# Side-chain edits in a minibinder for the flagellar protein FliJ

The target was the flagellar FliJ protein of Sphaerotilaceae.

Target sequence: MTHPTLQPLFVLLEQAEGHRDEALARQARAEKALAAAQAQQAQLHDYRIEYENRWGAQFRKGVTMTLMQCYQDFVARLHGAVDLQGQQVQRLTNEFERMRGETLAAELRVASVKKLIERRETTMARQTERRDQKSQDEMASRAAWQRLADRGHVSLSQM

Starting binder, an 85-residue miniprotein: DVIEEDRKEAERISRELYPISAKLRGYDGGGKFLIEALRKLLEAVRASDDDEEIEILMRFIDDALSLLKFRVQNAEQADEEDDDE

Structure prediction before any mutation:
């Protein structure tokens, strides 16, 4: 059962939690995309090293002009691909860091709304205590001729 | 005989590149670099009459093709994982 004065805050909390969950999902997708791009970068790096080890000496030993031109063109294209992959890794790194920042901000908003709810509940509890004490004081005044003695009633009067 | 088999294989690879190129349309330059490089190498096989040159070119093509297929496979896997939770 939701107290009427707290209902707007619970709606706000649900919205903040939904936003946080969406930010977490975006962060996870960005992290996965970054990991895939880093794996491709590592594969290109390994391929460049392996390829030069296997083929570089053979093509420098005076192969035909056709083979030399093919090798030079391939190496130039491979260097271009390595550069483009590095740029993609950098873009995805930046995107991941941005998503992580958004997740942190969303988590802080959830925490802030929770604290607001706690403060409102504390305030309401104090107000209720004051009303209950005042009502009990008024009932005790009315029941003066029916005075309940001390021992048993002491615990009743502390309400 | 070996040369004829290499020329047949080069023709098969040339045809195979067409659907691979369609899959990579709009993707990064890594896949496009390999397709362009493979096309140049296949043209060199077509133009060559030198047995040793063709043999070296086909080994070169096999290395590049293996890398291309690996990059396509990784791209397809990433798409499938995005569809899965």
């Amino acid at each position: 059962m939701t107290h009427p004065t707290l209902q707007p805050l619970f709606v706000l909390l649900e919205q903040a939690e939904g936003h946080r969950d969406e930010a977490l999902a975006r962060q996870a997708r960005a992290e996965k995309a970054l990991a895939a791009a880093q794996a491709q970068q590592a594969q290109l790096h390994d391929y460049r090293i392996e390829y030069e080890n296997r083929w570089g000496a053979q093509f420098r030993k005076g192969v035909t002009m056709t083979l030399m031109q093919c090798y030079q063109d391939f190496v130039a294209r491979l260097h271009g691909a390595v550069d483009l992959q590095g740029q993609q890794v950098q873009r995805l790194t930046n995107e991941f860091e941005r998503m992580r920042g958004e997740t942190l901000a969303a988590e802080l908003r959830v925490a802030s709304v929770k604290k607001l709810i706690e403060r409102r509940e504390t305030t309401m509890a104090r107000q209720t205590e004051r009303r209950d004490q005042k009502s009990q004081d008024e009932m005790a005044s009315r029941a003066a001729w029916q005075r309940l003695a001390d021992r048993g009633h002491v615990s009743l009067s502390q309400m | 005989d070996v040369i004829e088999e290499d020329r047949k294989e080069a023709e098969r690879i040339s045809r195979e590149l067409y659907p691979i190129s369609a899959k990579l349309r709009g993707y990064d330059g890594g896949g496009k670099f390999l397709i362009e490089a493979l096309r140049k190498l296949l043209e060199a096989v077509r133009a060559s009459d030198d047995d040793e040159e063709i043999e070296i070119l086909m080994r070169f093509i096999d290395d590049a093709l293996s890398l291309l297929k690996f990059r396509v496979q990784n791209a397809e896997q990433a798409d499938e994982e995005d569809d899965d939770e």

All structures and binding outcomes described here were predicted by computation, and none was measured experimentally.

## The aromatic face and its margins

The first candidate made two edits, A37W and F60K, to the starting binder, which served as the template. Binder A37, in helix 2, lay against target F74 and R77, while F60, in helix 3, sat among target Y51, W55, Y71 and F74. When both edits were introduced, predicted binding became far looser. No reliable complex emerged. Tryptophan may have crowded a tight site, or lysine may have brought an unpaired charge among aromatic rings.

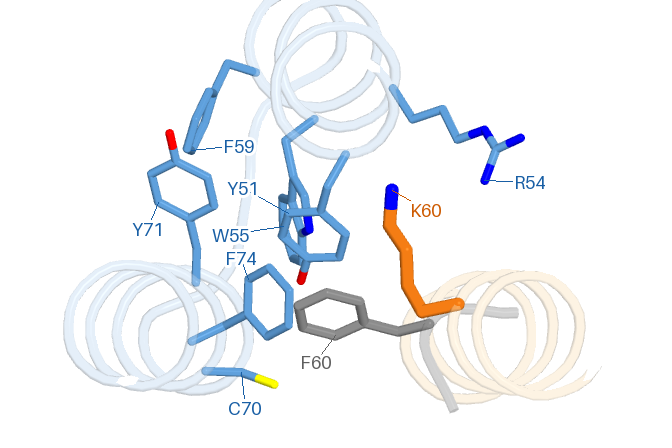
Binder F60K near target Y51, W55, Y71 and F74, with the old side chain gray, the new one orange and target residues blue. Throughout, dashed lines are the polar contacts of just the one model drawn; the text goes by what most predictions agree on, which may be fewer bonds.

The next candidate combined A44L and E81W. Binder A44, in helix 2, grazed target T66 and C70, and E81, late in helix 3, formed a salt bridge and a backbone hydrogen bond with target K32. Binding was evaluated computationally, and the pair hurt it severely. The binder's placement became uncertain, so added bulk could not be distinguished from lost charge as the cause.

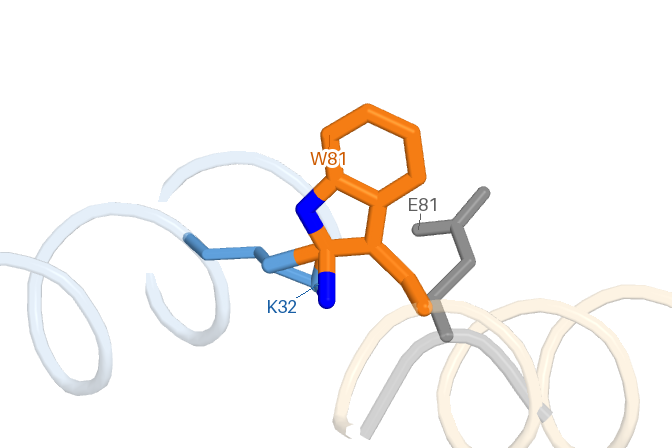
Binder E81W beside target K32.

K40Y and L67M followed. Binder K40, in helix 2, brushed target D73 and R77, and binder L67, in helix 3, rested on target Y47. The predicted affinity trailed far behind the template's. Without a dependable structure, a bulky tyrosine and a more flexible methionine remained equally plausible explanations.

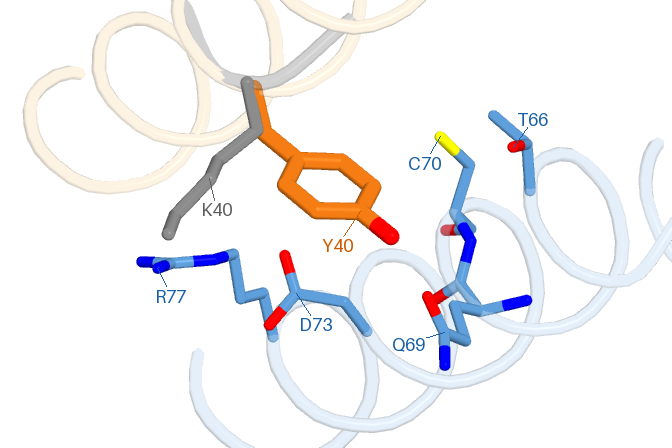
Binder K40Y laid onto the template's pose, near target D73 and R77.

R59Y and D63E changed two helix 3 positions, where binder R59 leaned on target W55 and D63 formed a salt bridge with target R54. With these edits, the binder was expected to bind much as before. Y59 packed against and hydrogen-bonded to target R54, E63 kept the salt bridge, and binder L67 reached target Q43. Retaining the charge pair may explain the tolerance, but the template stayed unchanged.

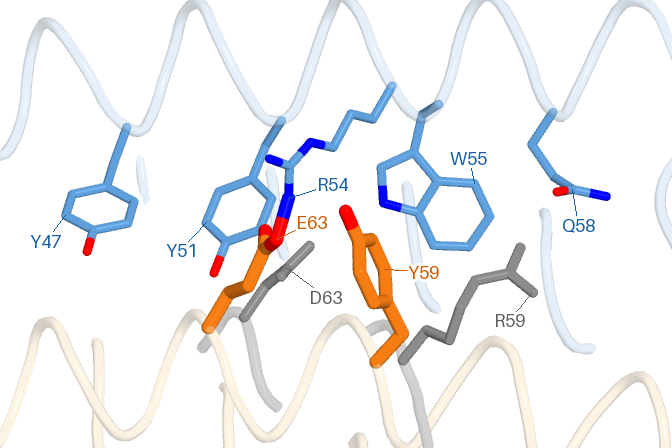
Binder R59Y and D63E near target R54 and W55.

## Helix 3 and the region around target T64

Another candidate paired E53L with E81G. Binder E53, early in helix 3, hydrogen-bonded to the target's loop residue T64 and lay against target T66 and L67, while E81 paired with target K32. Introducing both gave far looser predicted binding. No convincing arrangement was found, possibly because polar contacts at both ends of the helix had been removed.

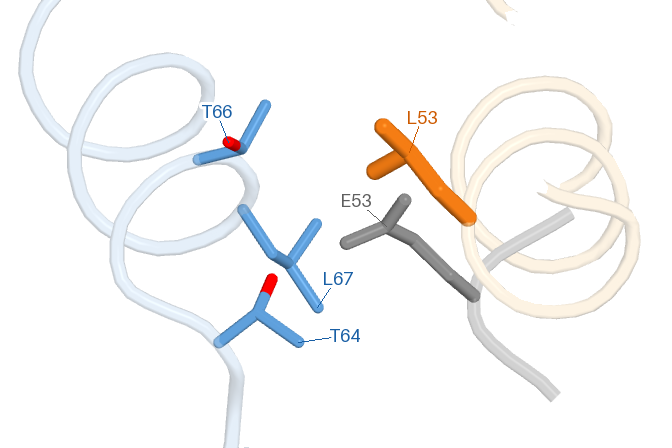
Binder E53L beside target T64, T66 and L67.

D50P altered the binder loop before helix 3, where aspartate only skimmed target T64. On evaluation, this edit hurt predicted binding. The complex could not be placed with confidence. So light a contact explains little, although proline may have constrained the loop that positions binder E53.

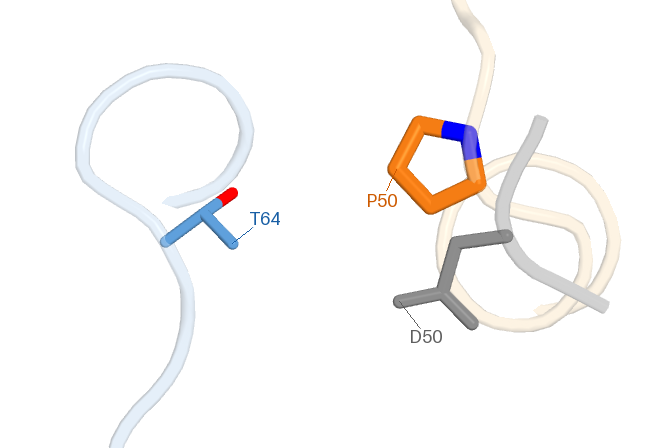
Binder D50P beside target T64.

L57G and F60M came next. Binder L57, in helix 3, covered target L67 and C70, and F60 occupied the target's aromatic cluster. The computed affinity roughly equalled the template's. G57 kept only a trace of contact with target L67, while M60 met target W55, F59 and Y71. Binder L34 gained target F74, R77 and L78, although binder F33 lost target A81 and E53 lost target T66. Methionine's nonpolar chain and this repacking may have compensated for the missing leucine. Neither edit was kept.

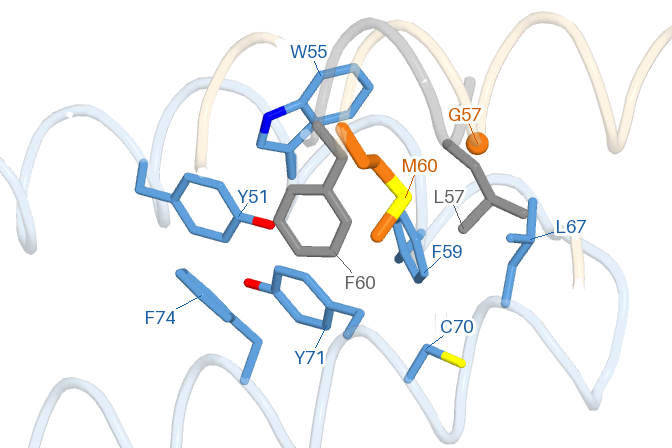
Binder L57G and F60M near target W55, F59, L67, C70 and Y71.

D28L was combined with E53T. Binder D28, in the loop before helix 2, lightly touched target Q40 and Q85, and E53 held target T64. The edited binder was predicted to bind far less avidly. It had no trustworthy pose. Threonine may be too short to replace glutamate's hydrogen bond, though the loop edit could also have contributed.

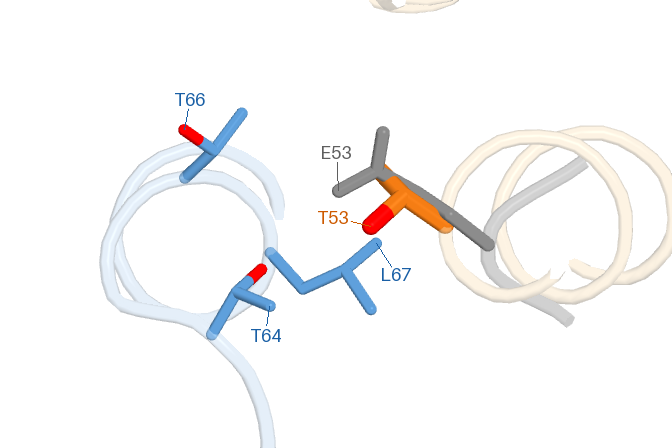
Binder E53T beside target T64, T66 and L67.

E53R and A64K placed positive charges in helix 3, replacing the glutamate at target T64 and an alanine tucked against target F74. With both introduced, modelled binding was far looser. Again no reliable complex formed. Arginine cannot accept hydrogen bonds as glutamate does, and lysine may not have fitted against the ring.

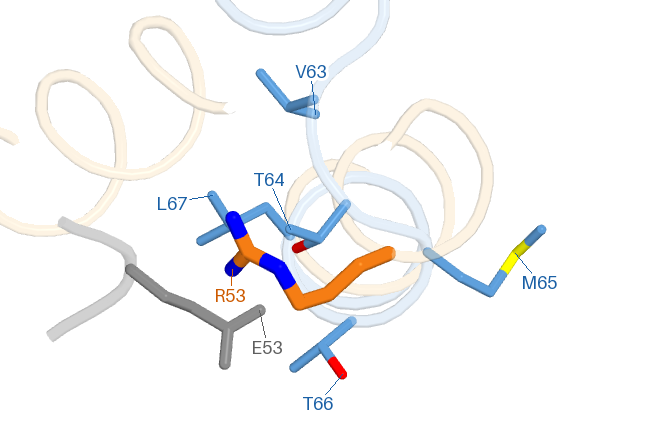
Binder E53R laid onto the template's pose, near target T64, T66 and L67.

D63E returned with E81Q, altering the binder's salt bridges to target R54 and K32, respectively. By computation, the pair neither helped nor hurt binding appreciably. E63 maintained its bridge, whereas Q81 had no persistent partner. The bridge from position 81 therefore appeared dispensable, and the template was retained.

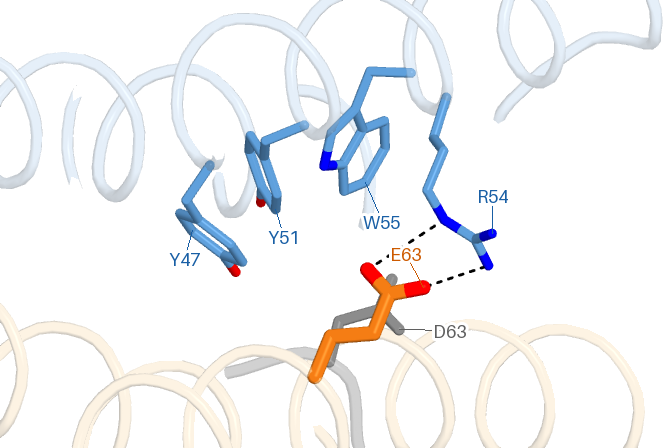
Binder D63E near target Y51, R54 and W55.

E53L was then tested alone, replacing the glutamate that met target T64, T66 and L67. Its predicted affinity fell far below the template's. No dependable pose remained, so this edit was sufficient to account for the earlier loss alongside E81G. Leucine offers packing but no side-chain hydrogen bond.

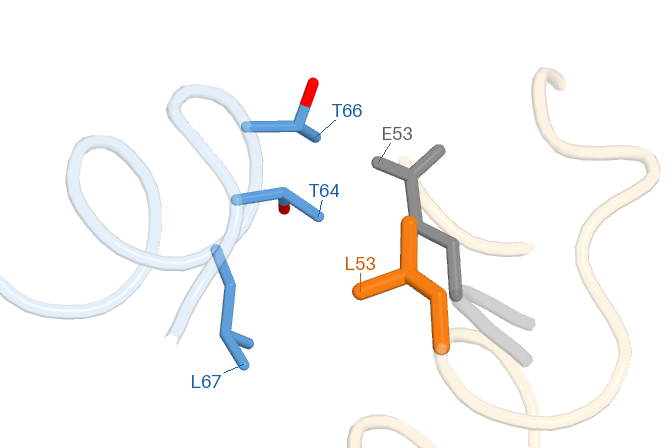
Binder E53L with target T64, T66 and L67.

E53F put an aromatic ring in place of the same contact with target T64. The binder was then expected to bind far less avidly. Its position was again unresolved. Every replacement tried at 53 had removed the carboxylate, suggesting that this group, at glutamate's reach, anchored the helix.

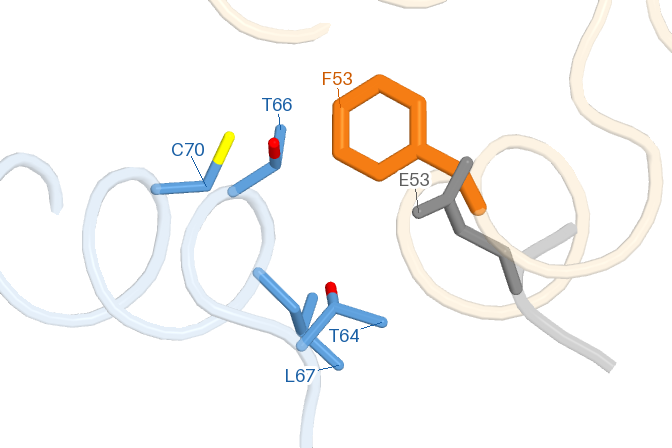
Binder E53F near target T64, T66, L67 and C70.

## The glutamine-rich patch

N74L edited helix 3 where binder N74 hydrogen-bonded to target Q43. Introducing leucine gave tighter predicted binding. L74 settled against target Q40, and binder R71 gained hydrogen bonds with that same glutamine. Glutamine's methylene groups offer a nonpolar surface, and covering it was probably worth more than an exposed hydrogen bond. This candidate became the template.

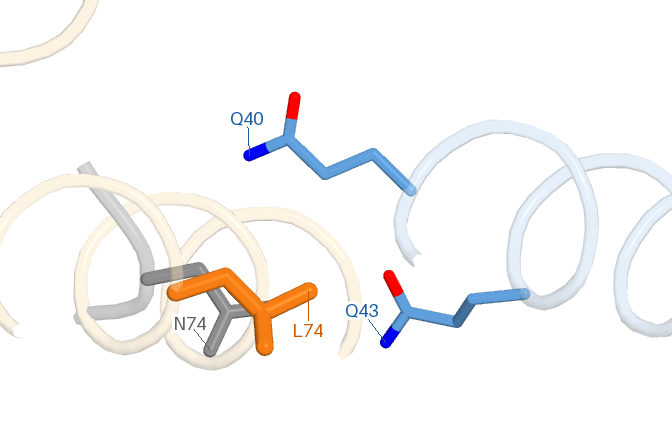
Binder N74L beside target Q40 and Q43.

R71Q changed the helix 3 arginine, which packed against target Q40 and hydrogen-bonded to both it and target Q85. Evaluation showed that the edit helped predicted binding. Q71 preserved the bonds to target Q40, exchanged the bond to target Q85 for one to Q43, and touched target L44. Binder L67 also reached target L44, while the backbones of binder D28 and G30 bonded to target Q88 and Q85, respectively. The shorter amide probably let the loop approach more closely. The new template carried N74L and R71Q.

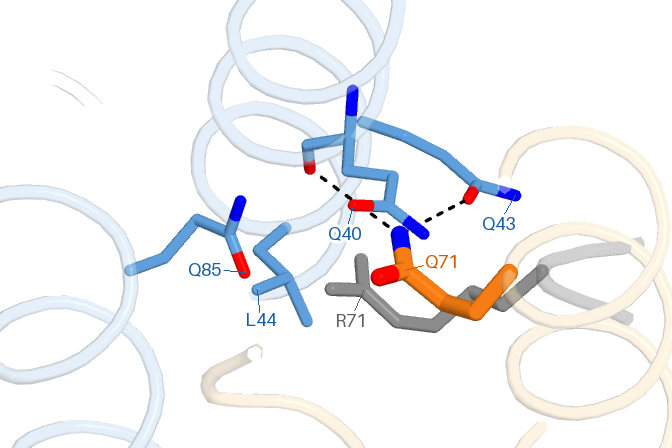
Binder R71Q among target Q40, Q43, L44 and Q85.

## Helix 2 and the binder's loops

G31F replaced a glycine near the start of binder helix 2 that grazed target L44 and Q85. The computed affinity trailed the template's. F31 made only glancing contact with target Q85, and the backbone hydrogen bonds from binder D28 and G30 disappeared. Binder Q71 now bonded to target Q40 through its side chain rather than its backbone. The ring probably held this region away from the target, and the edit was dropped.

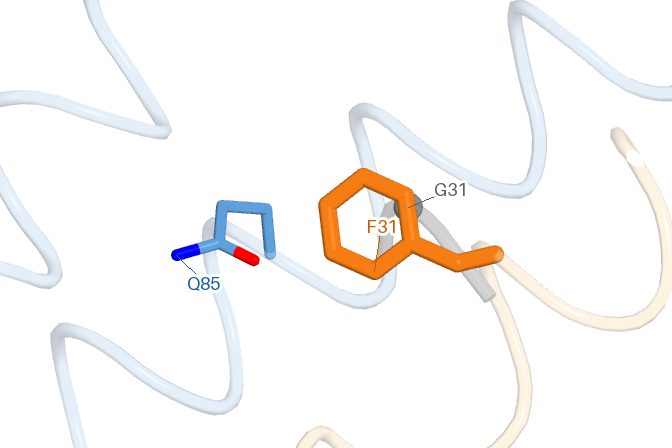
Binder G31F beside target Q85.

A37G and F70K were tested together. Binder A37 lay against target F74 and R77, and binder F70, in helix 3, rested on target Q43. With this pair, the binder was predicted to bind more avidly. G37 only brushed target D73, F74 and R77, K70 still lay along target Q43, and binder K40 now packed against target R77. Glycine may have allowed a closer fit, or lysine may have better suited a polar edge, but neither was tested alone. Both edits entered the template.

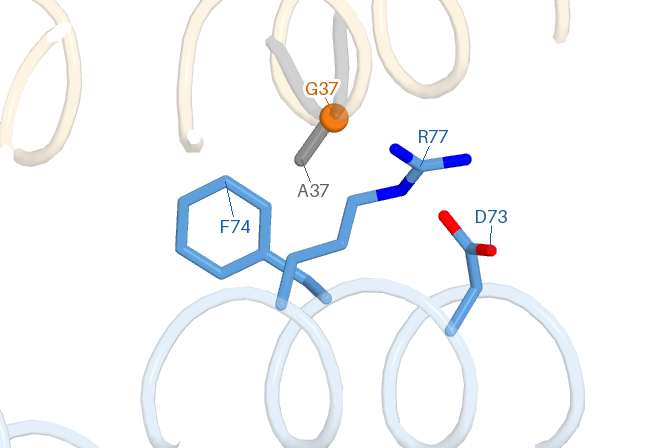
Binder A37G near target D73, F74 and R77.

Y27H and G29A altered the loop before helix 2. Binder Y27 had no lasting target contact, and G29 skimmed target L84 and Q85. Introducing them loosened predicted binding. H27 grazed target Q40 and A29 packed against target L84, but binder G30 lost its bond to target Q85, and binder L34 and E36 left target R77. The loop may have shifted and displaced helix 2, though the responsible edit was not isolated. The template stood.

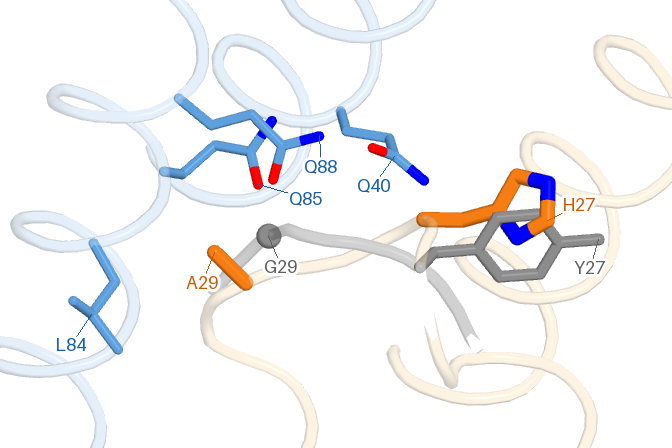
Binder Y27H and G29A near target Q40, L84, Q85 and Q88.

E85W replaced the binder's terminal glutamate, which had no consistent target partner. In the computed comparison, it neither helped nor hurt binding noticeably. W85 also found no stable partner, although binder E81 touched target K32 and D82 touched target R29. The tail was probably too mobile to contribute, and the edit was not kept.

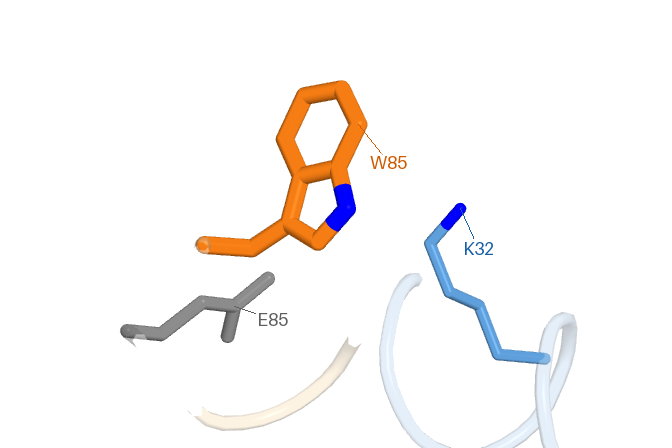
Binder E85W with target K32.

## The interface as a whole

The best design carried A37G, F70K, R71Q and N74L. Its complex was modelled with confidence, and its predicted binding far exceeded that of the starting binder.

Final sequence: DVIEEDRKEAERISRELYPISAKLRGYDGGGKFLIEGLRKLLEAVRASDDDEEIEILMRFIDDALSLLKKQVQLAEQADEEDDDE

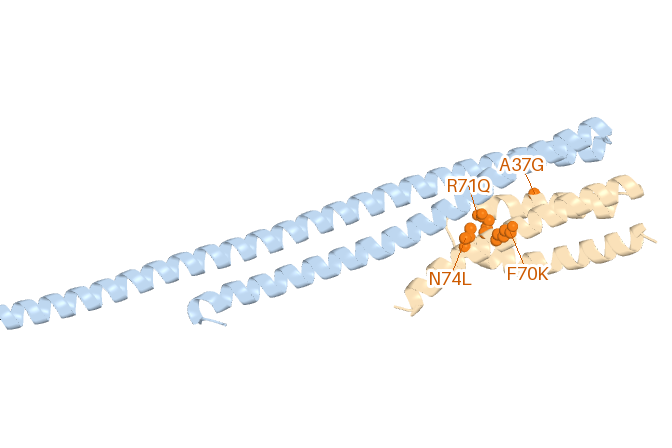
The final complex, with the target pale blue, the binder pale orange and the side chains that differ from the start as orange spheres.

The predictions favored a nonpolar core held between polar contacts. Binder F33, L34, L41, I56, L57, F60, A64 and L67 covered the target's helices, including target Y47, Y51, W55, L67 and F74. Binder position 60 accepted methionine alongside L57G, whereas candidates with lysine at 60 or 64 fared very poorly. At one end, the predictions favored binder E53 against target T64, and either aspartate or glutamate at binder position 63 paired with target R54. At the other, they favored binder Q71 for hydrogen bonds to target Q40 and Q43, and binder L74 for packing on target Q40. Glycine at binder position 37 was favored together with lysine at 70.

The predictions argued against replacing binder E53, placing proline at binder position 50, or adding bulk at position 31, close to where the binder's backbone met target Q85. Edits to the binder's acidic tail offered no predicted gain.